Engineer: The target is an arrestin-like N-terminal domain-containing protein from Rosistilla, possibly just one domain of it.

Its sequence is: MISIQLDREEGVYAPGDLLECNWRIGRIGLDEIQSVEASVLWYTEGKGDEDFSVHHFVRVSGEQLRKLGDSYQHSLVTALPMSPLTYDGQLLRIRWCVRLRIFLPNENDTVWQQPFFLGYADSDA

The starting design is a 67-residue minibinder: MSLDEMVLAALEQIKALLKANPGASMEELVEIYSKKYPDFVEHVDEVVDLYLVNGQTALDIARRRAN

In silico complex, binder last:
Amino acid sequence: MISIQLDREEGVYAPGDLLECNWRIGRIGLDEIQSVEASVLWYTEGKGDEDFSVHHFVRVSGEQLRKLGDSYQHSLVTALPMSPLTYDGQLLRIRWCVRLRIFLPNENDTVWQQPFFLGYADSDA
Amino acid sequence: MSLDEMVLAALEQIKALLKANPGASMEELVEIYSKKYPDFVEHVDEVVDLYLVNGQTALDIARRRAN
């Protein structure tokens, strides 16, 4: 079981807010995991090439995962930047998420993510 | 011209229009832009809004995508 839990249930943050995230990897294949990267990042969607940027990340080795065990709650904490803000257009979409990338043997990497919103609640200016 | 290049060009033009019209509303910017560049009218609302929401950061993203 893989889980990502944000410190805010609605997943809505303003620029400069502190984001706390807890993540856990259950008993699924801990012996095979080479490493995990937990990242706070944004990426673009739409036509054209995808752009993305990692704001903050942590890395945990497979050795450390096995030492801590499958019930250990890992954490990531970062202040969120002033930009870019989440944007939902047809030409360009900007998405924020916490992403776990799990590195496995034989290029069998898997990705889990938890989207969140970065911006101001009053979108009708 | 790629879609990314068109978005970049539009954002640069909207930045210039807002400099020339600093109190302009979204509707005013759309109207001014549409008169000046009628061939891009179908996306004008979104590009104006994108600039108003993300400002210079929208330009920076568009430049990386266009290059």

Where does it sit?

Analyst: The site combines target loops around K47 and from S83 to L91 with the strand residues W42, T44, D51, L92 and I94. All structures and binding changes here are computed predictions, not laboratory measurements.

The binder's third helix lays E46, D49, L50, V53 and N54 along the target stretch from L85 to L92. Its fourth helix places T57 at target S83 and P84, I61 against target W42 and L92, and R64 and R65 near target D51 and the K47 loop. Binder L3 and H43 touch target L91.

Engineer: What happens with V7M and S34T?

Analyst: Predicted binding is improved, so this candidate becomes the template, the design that further mutations build on. In the first helix, binder V7 only grazes target L91, and M7 has no consistent contact; neither does position 34 in the second helix, before or after. Elsewhere, binder R65 gains a salt bridge to target D51 and binder T57 meets target W42, while binder E46 and T57 lose hydrogen bonds. These shifts single out neither mutation.

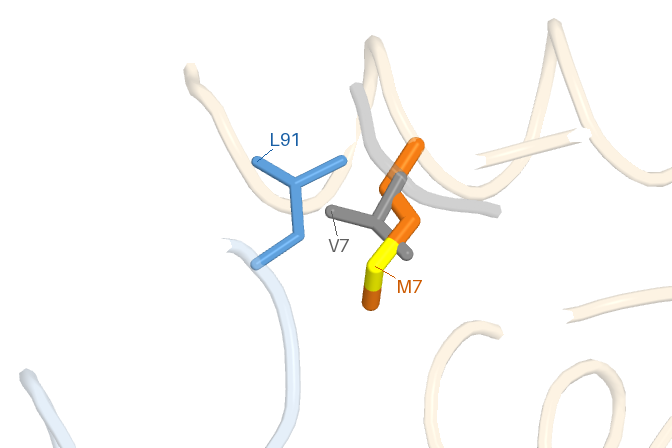
V7M is shown near target L91, with the old side chain gray, the new one orange and the target blue. Dashes in these pictures mark polar contacts in a single prediction; the text follows the consensus of the predictions, so the two can differ.

Engineer: How about L3I, E46T and I61W together?

Analyst: They are predicted to weaken binding greatly, leaving no reliable placement. In the template, binder L3 touches target L91, binder E46 hydrogen-bonds to the backbone of target Q90 and L91, and binder I61 rests against target W42 and D51. Threonine may be too short to reach that backbone, or tryptophan too bulky to fit.

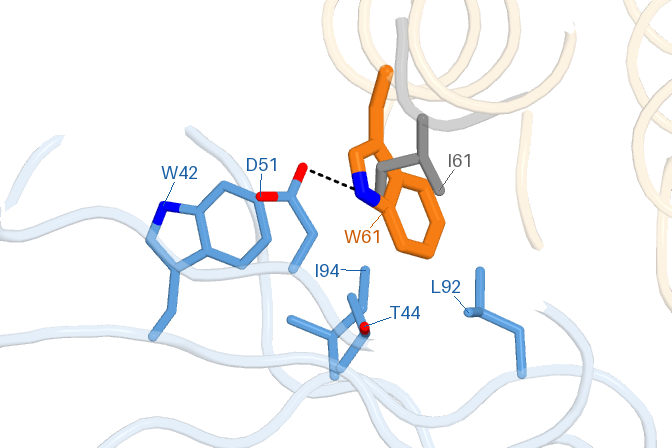
I61W is shown with target W42, T44, D51, L92 and I94.

Engineer: And T57A alone?

Analyst: It comes out ahead in the prediction and becomes the template. Binder T57 touches target W42 and P84, whereas alanine keeps only P84. Binder E46 regains hydrogen bonds with target Y87 and L92, and binder M7 reaches target L91, though binder R65 loses its links to target T44 and D51. A smaller side chain may let the binder settle better against the loop.

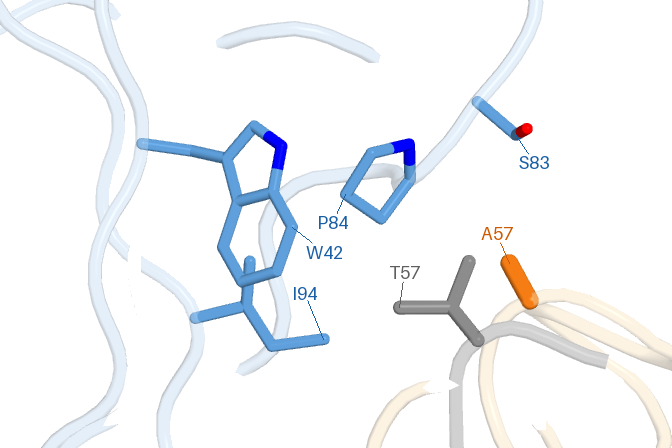
T57A is shown with target W42, S83, P84 and I94.

Engineer: What do D4Y and D49F do?

Analyst: Predicted binding is sharply reduced, and the binder's position becomes uncertain. Binder D4, in the first helix, hydrogen-bonds to the backbone of target D49 despite their like charges. The binder's own D49 lies against target Y87 and hydrogen-bonds to it. Losing these polar contacts may outweigh any relief of repulsion.

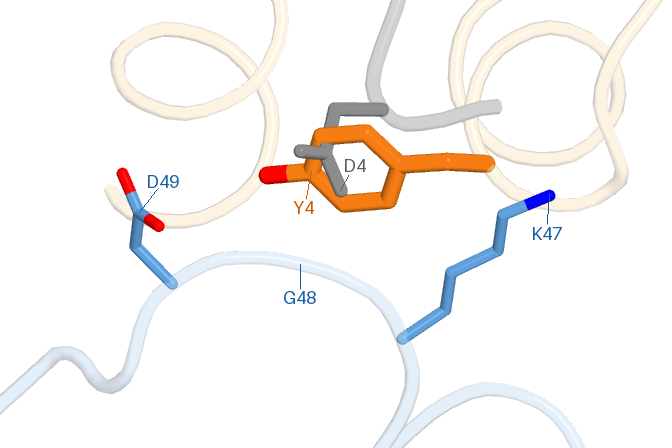
D4Y appears beside target K47, G48 and D49.

Engineer: What about N54I?

Analyst: This candidate falls far behind in the prediction, with no dependable bound arrangement. Binder N54 sits against target P84 and L85 and hydrogen-bonds to the L85 backbone. Isoleucine's side chain cannot make that bond, which suggests that hydrophobic contact is no substitute for the amide here.

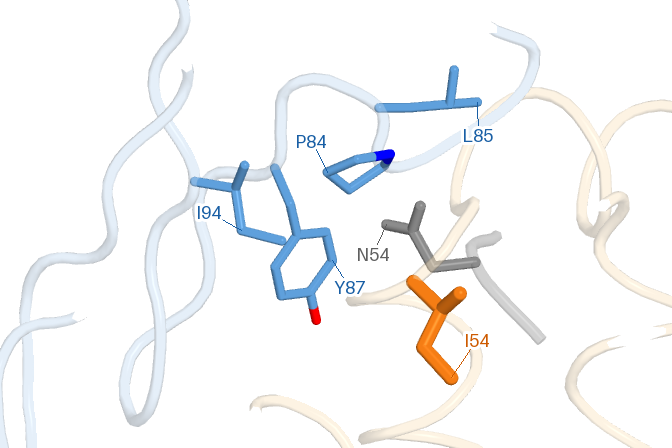
N54I is shown with target P84, L85, Y87 and I94.

Engineer: How do F40R, V53I and I61V fare?

Analyst: Predicted binding is reduced, so the template stays. Binder loop position 40 loses a glancing contact with target L91, while I53 keeps valine's contacts with target L85 and Y87. Binder V61 retains target W42 but loses P84 and I94. Binder L50 also loses its backbone hydrogen bond with target Y87, although binder R65 gains contacts with target T44 and D49. Thinner packing at 61 is a plausible cause, but it is not isolated.

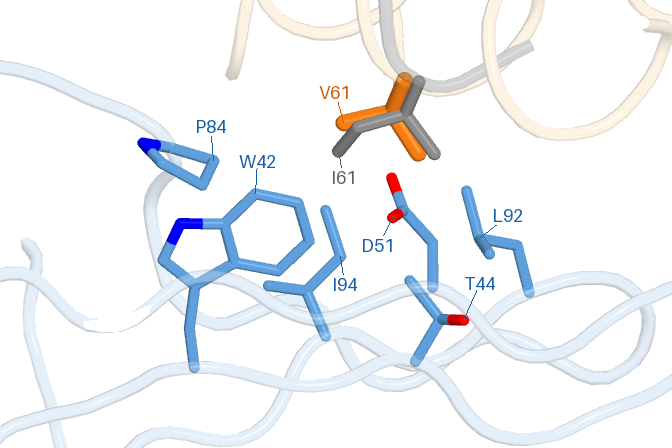
I61V appears among target W42, P84, L92 and I94.

Engineer: What does A57V do?

Analyst: It is predicted to weaken binding by a wide margin. Valine touches target S83 as well as alanine's partner, P84, so extra contact is no guarantee of improvement. Both threonine and valine branch close to the backbone and trail alanine, suggesting that there is little room here.

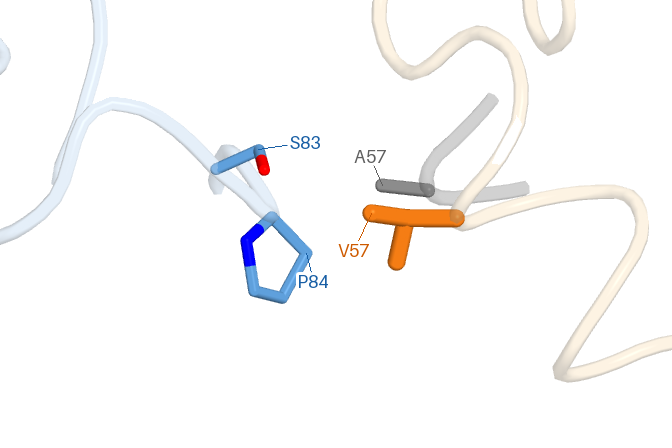
A57V is shown beside target S83 and P84.

Engineer: And F40Y, L50I and I61Q?

Analyst: Predicted binding drops steeply, and no trustworthy placement emerges. In the template, binder F40 brushes target L91, binder L50 contacts target Y87 and L92, and binder I61 nestles against target W42, P84 and I94. Glutamine may be too polar for that patch, and altered branching at 50 could also disturb the fit.

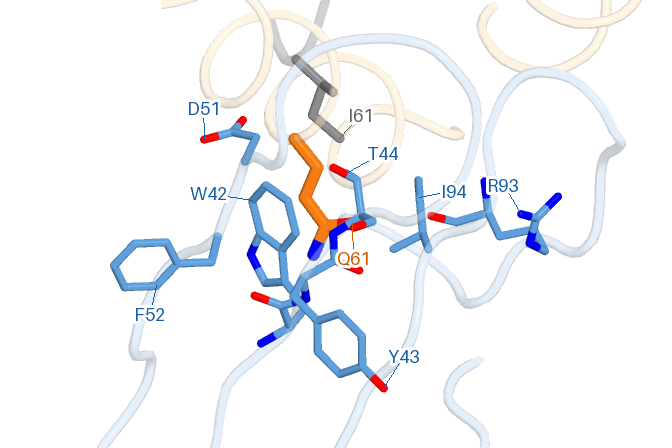
I61Q is laid onto the template's pose near target W42, T44, D51 and I94.

Engineer: What comes of L8F, A9I and A10S?

Analyst: They are predicted to strengthen binding, and all three enter the template. None of these first-helix positions has a lasting target contact before or after, so the contacts do not explain the gain. An effect on the binder's own packing is possible.

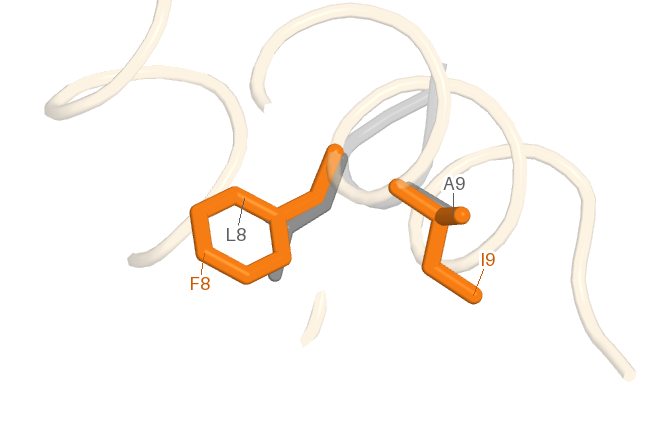
L8F and A9I are shown with no target residue close enough to draw.

Engineer: How about L17I with F40M?

Analyst: Predicted binding is essentially unchanged, and the template stays. Binder position 17 in the first helix and position 40 in a loop make no sustained target contact in either design, and both remain hydrophobic.

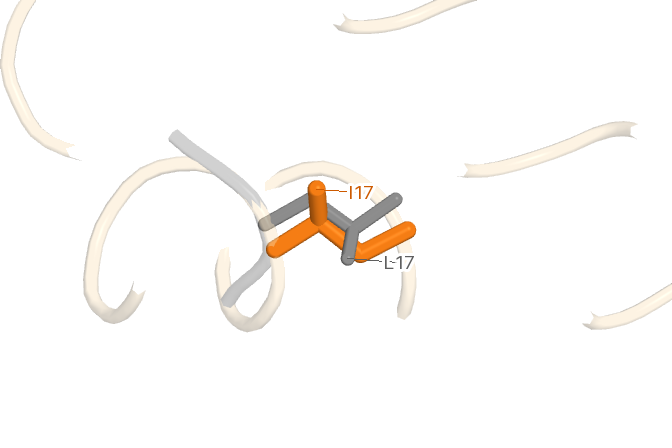
L17I is shown without nearby target residues.

Engineer: What about M7W, H43V and R64V?

Analyst: The candidate comes out far behind in the prediction and cannot be placed with confidence. Binder M7 and the loop residue H43 both lean on target L91, while binder R64 forms a salt bridge with target D51. Valine cannot keep that charge pair, and reshaping the surface around L91 may add to the cost.

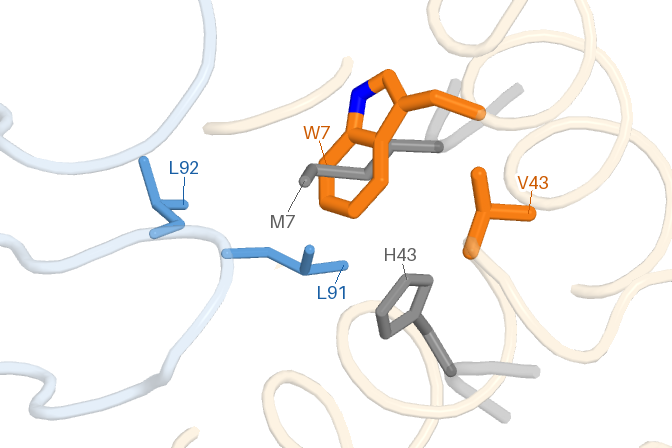
M7W and H43V are overlaid on the template's pose beside target L91 and L92.

Engineer: And A16E?

Analyst: It is about level with the template in the prediction and is not kept. Neither side chain engages the target from this first-helix position, which may be why the added charge is tolerated.

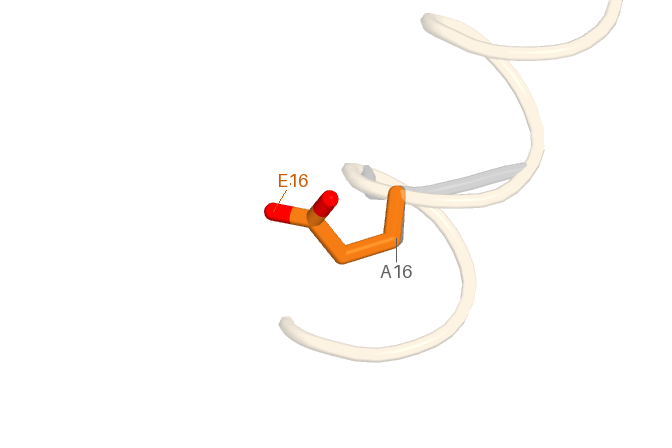
A16E appears with no target residue in range.

Engineer: What does Q13R do?

Analyst: It leaves predicted binding much the same, so glutamine stays. Also in the first helix, this position finds no regular target partner with either residue.

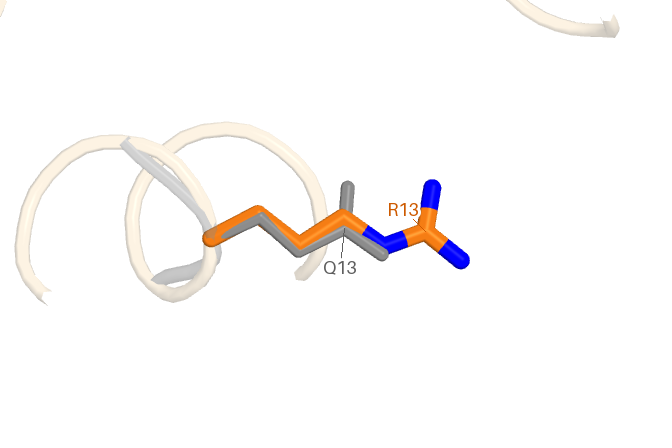
Q13R is shown with no target residue nearby.

Engineer: How does V41T fare?

Analyst: Predicted binding is effectively unchanged, and the mutation is not carried forward. Threonine adds a hydroxyl at similar size in a binder loop, where neither residue holds a target contact.

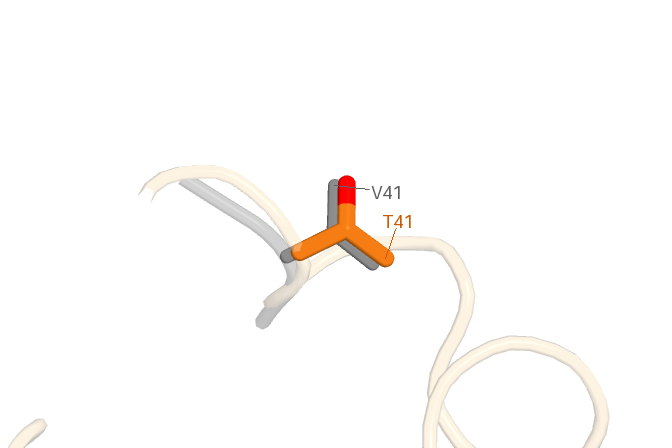
V41T appears without neighboring target residues.

Engineer: What happens with M7Y, D49K and R64Y?

Analyst: They are predicted to weaken binding severely, leaving the complex ill-defined. They alter the binder's contact with target L91, its hydrogen bond to target Y87 and its salt bridge with target D51, respectively. Charged lysine cannot accept a hydrogen bond as aspartate does, and tyrosine lacks arginine's charge, but any of the three could contribute.

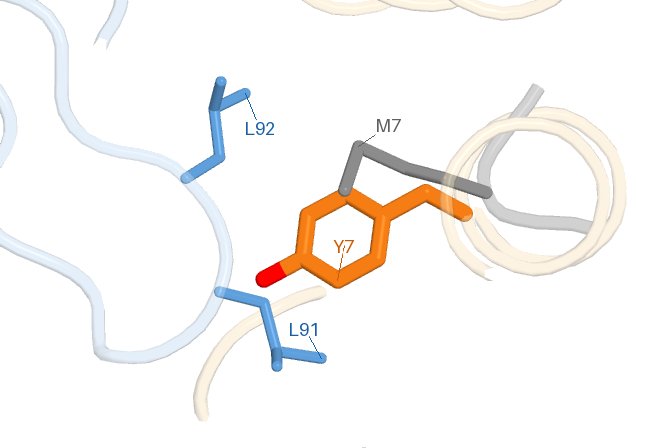
M7Y is shown with target L91 and L92.

Engineer: And D4A, D49A and I61Q?

Analyst: Predicted binding is greatly reduced, with no convincing placement. The alanines cannot make the template's side-chain hydrogen bonds to the target D49 backbone and target Y87. Binder I61 covers target W42, P84, L92 and I94, a nonpolar surface that probably suits glutamine poorly. The individual costs cannot be separated.

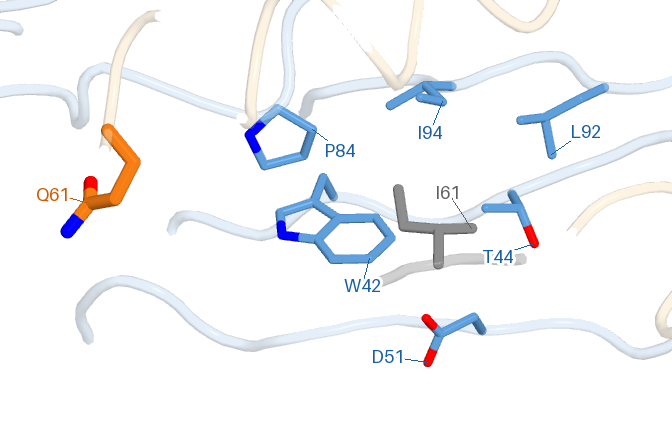
I61Q is laid onto the template's pose among target W42, P84, L92 and I94.

Engineer: How about D4L with R64M?

Analyst: This pair lands far behind in the prediction, its orientation unresolved. Leucine removes the like-charge pairing of binder D4 with target D49, but also the hydrogen bond. Methionine keeps much of binder R64's length without the charge that attracts target D51. Either polar loss could matter.

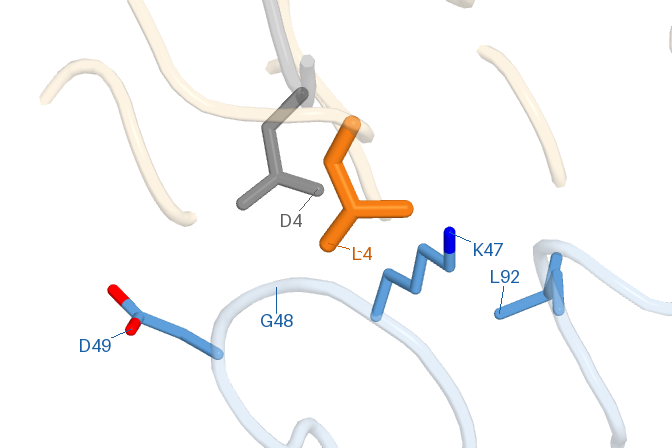
D4L is overlaid on the template's pose near target K47, G48, D49 and L92.

Engineer: What do H43M, D49I and N54V do?

Analyst: Predicted binding is much weaker, and the binder has no clear position. Binder H43 normally touches target L91, while binder D49 and N54 hydrogen-bond to target Y87 and the L85 backbone. Given the N54I result, losing the asparagine might be enough, though the other mutations may contribute.

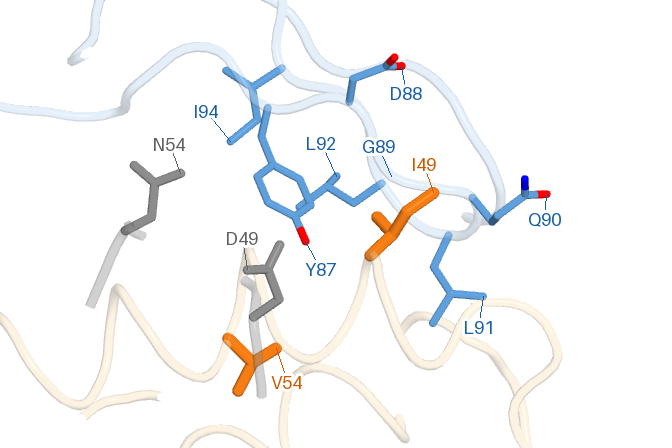
N54V and D49I are laid onto the template's pose near target Y87, L91, L92 and I94.

Engineer: Which design is best overall?

Analyst: The template carrying V7M, L8F, A9I, A10S, S34T and T57A. Its predicted binding is greatly improved over the start, and its interface is modelled with confidence.

Its sequence is: MSLDEMMFISLEQIKALLKANPGASMEELVEIYTKKYPDFVEHVDEVVDLYLVNGQAALDIARRRAN

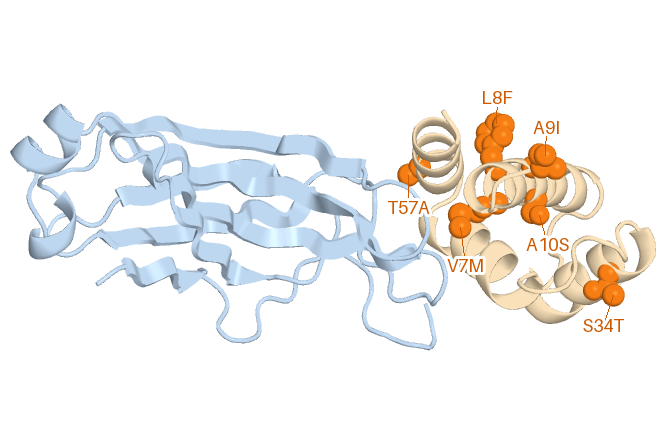
The whole final complex shows the target in pale blue and the binder in pale orange, with side chains that differ from the start as orange spheres.

Engineer: What does this target want from a binder?

Analyst: The predictions favor a helix that combines hydrogen bonds with nonpolar packing along the target's L85 to L92 stretch. Binder E46 and N54 offer a carboxylate and an amide to the target backbone, binder D49 bonds to target Y87, and hydrophobic binder L50 and V53 cover target L85, Y87 and L92. Binder L3, M7 and H43 gather around target L91.

On the fourth helix, they favor a small alanine at 57 against target P84, isoleucine at 61 on the patch around target W42, and arginines at 64 and 65 for target D51 and the K47 loop backbone. Binder positions 13, 16, 17, 40 and 41 tolerate at least some change.

The clearest things to avoid, each predicted from a single mutation, are a branched side chain at 57 and a hydrophobic replacement for N54. The predictions also favor keeping binder D4, E46, D49, I61 and R64, though that evidence comes only from combined mutations.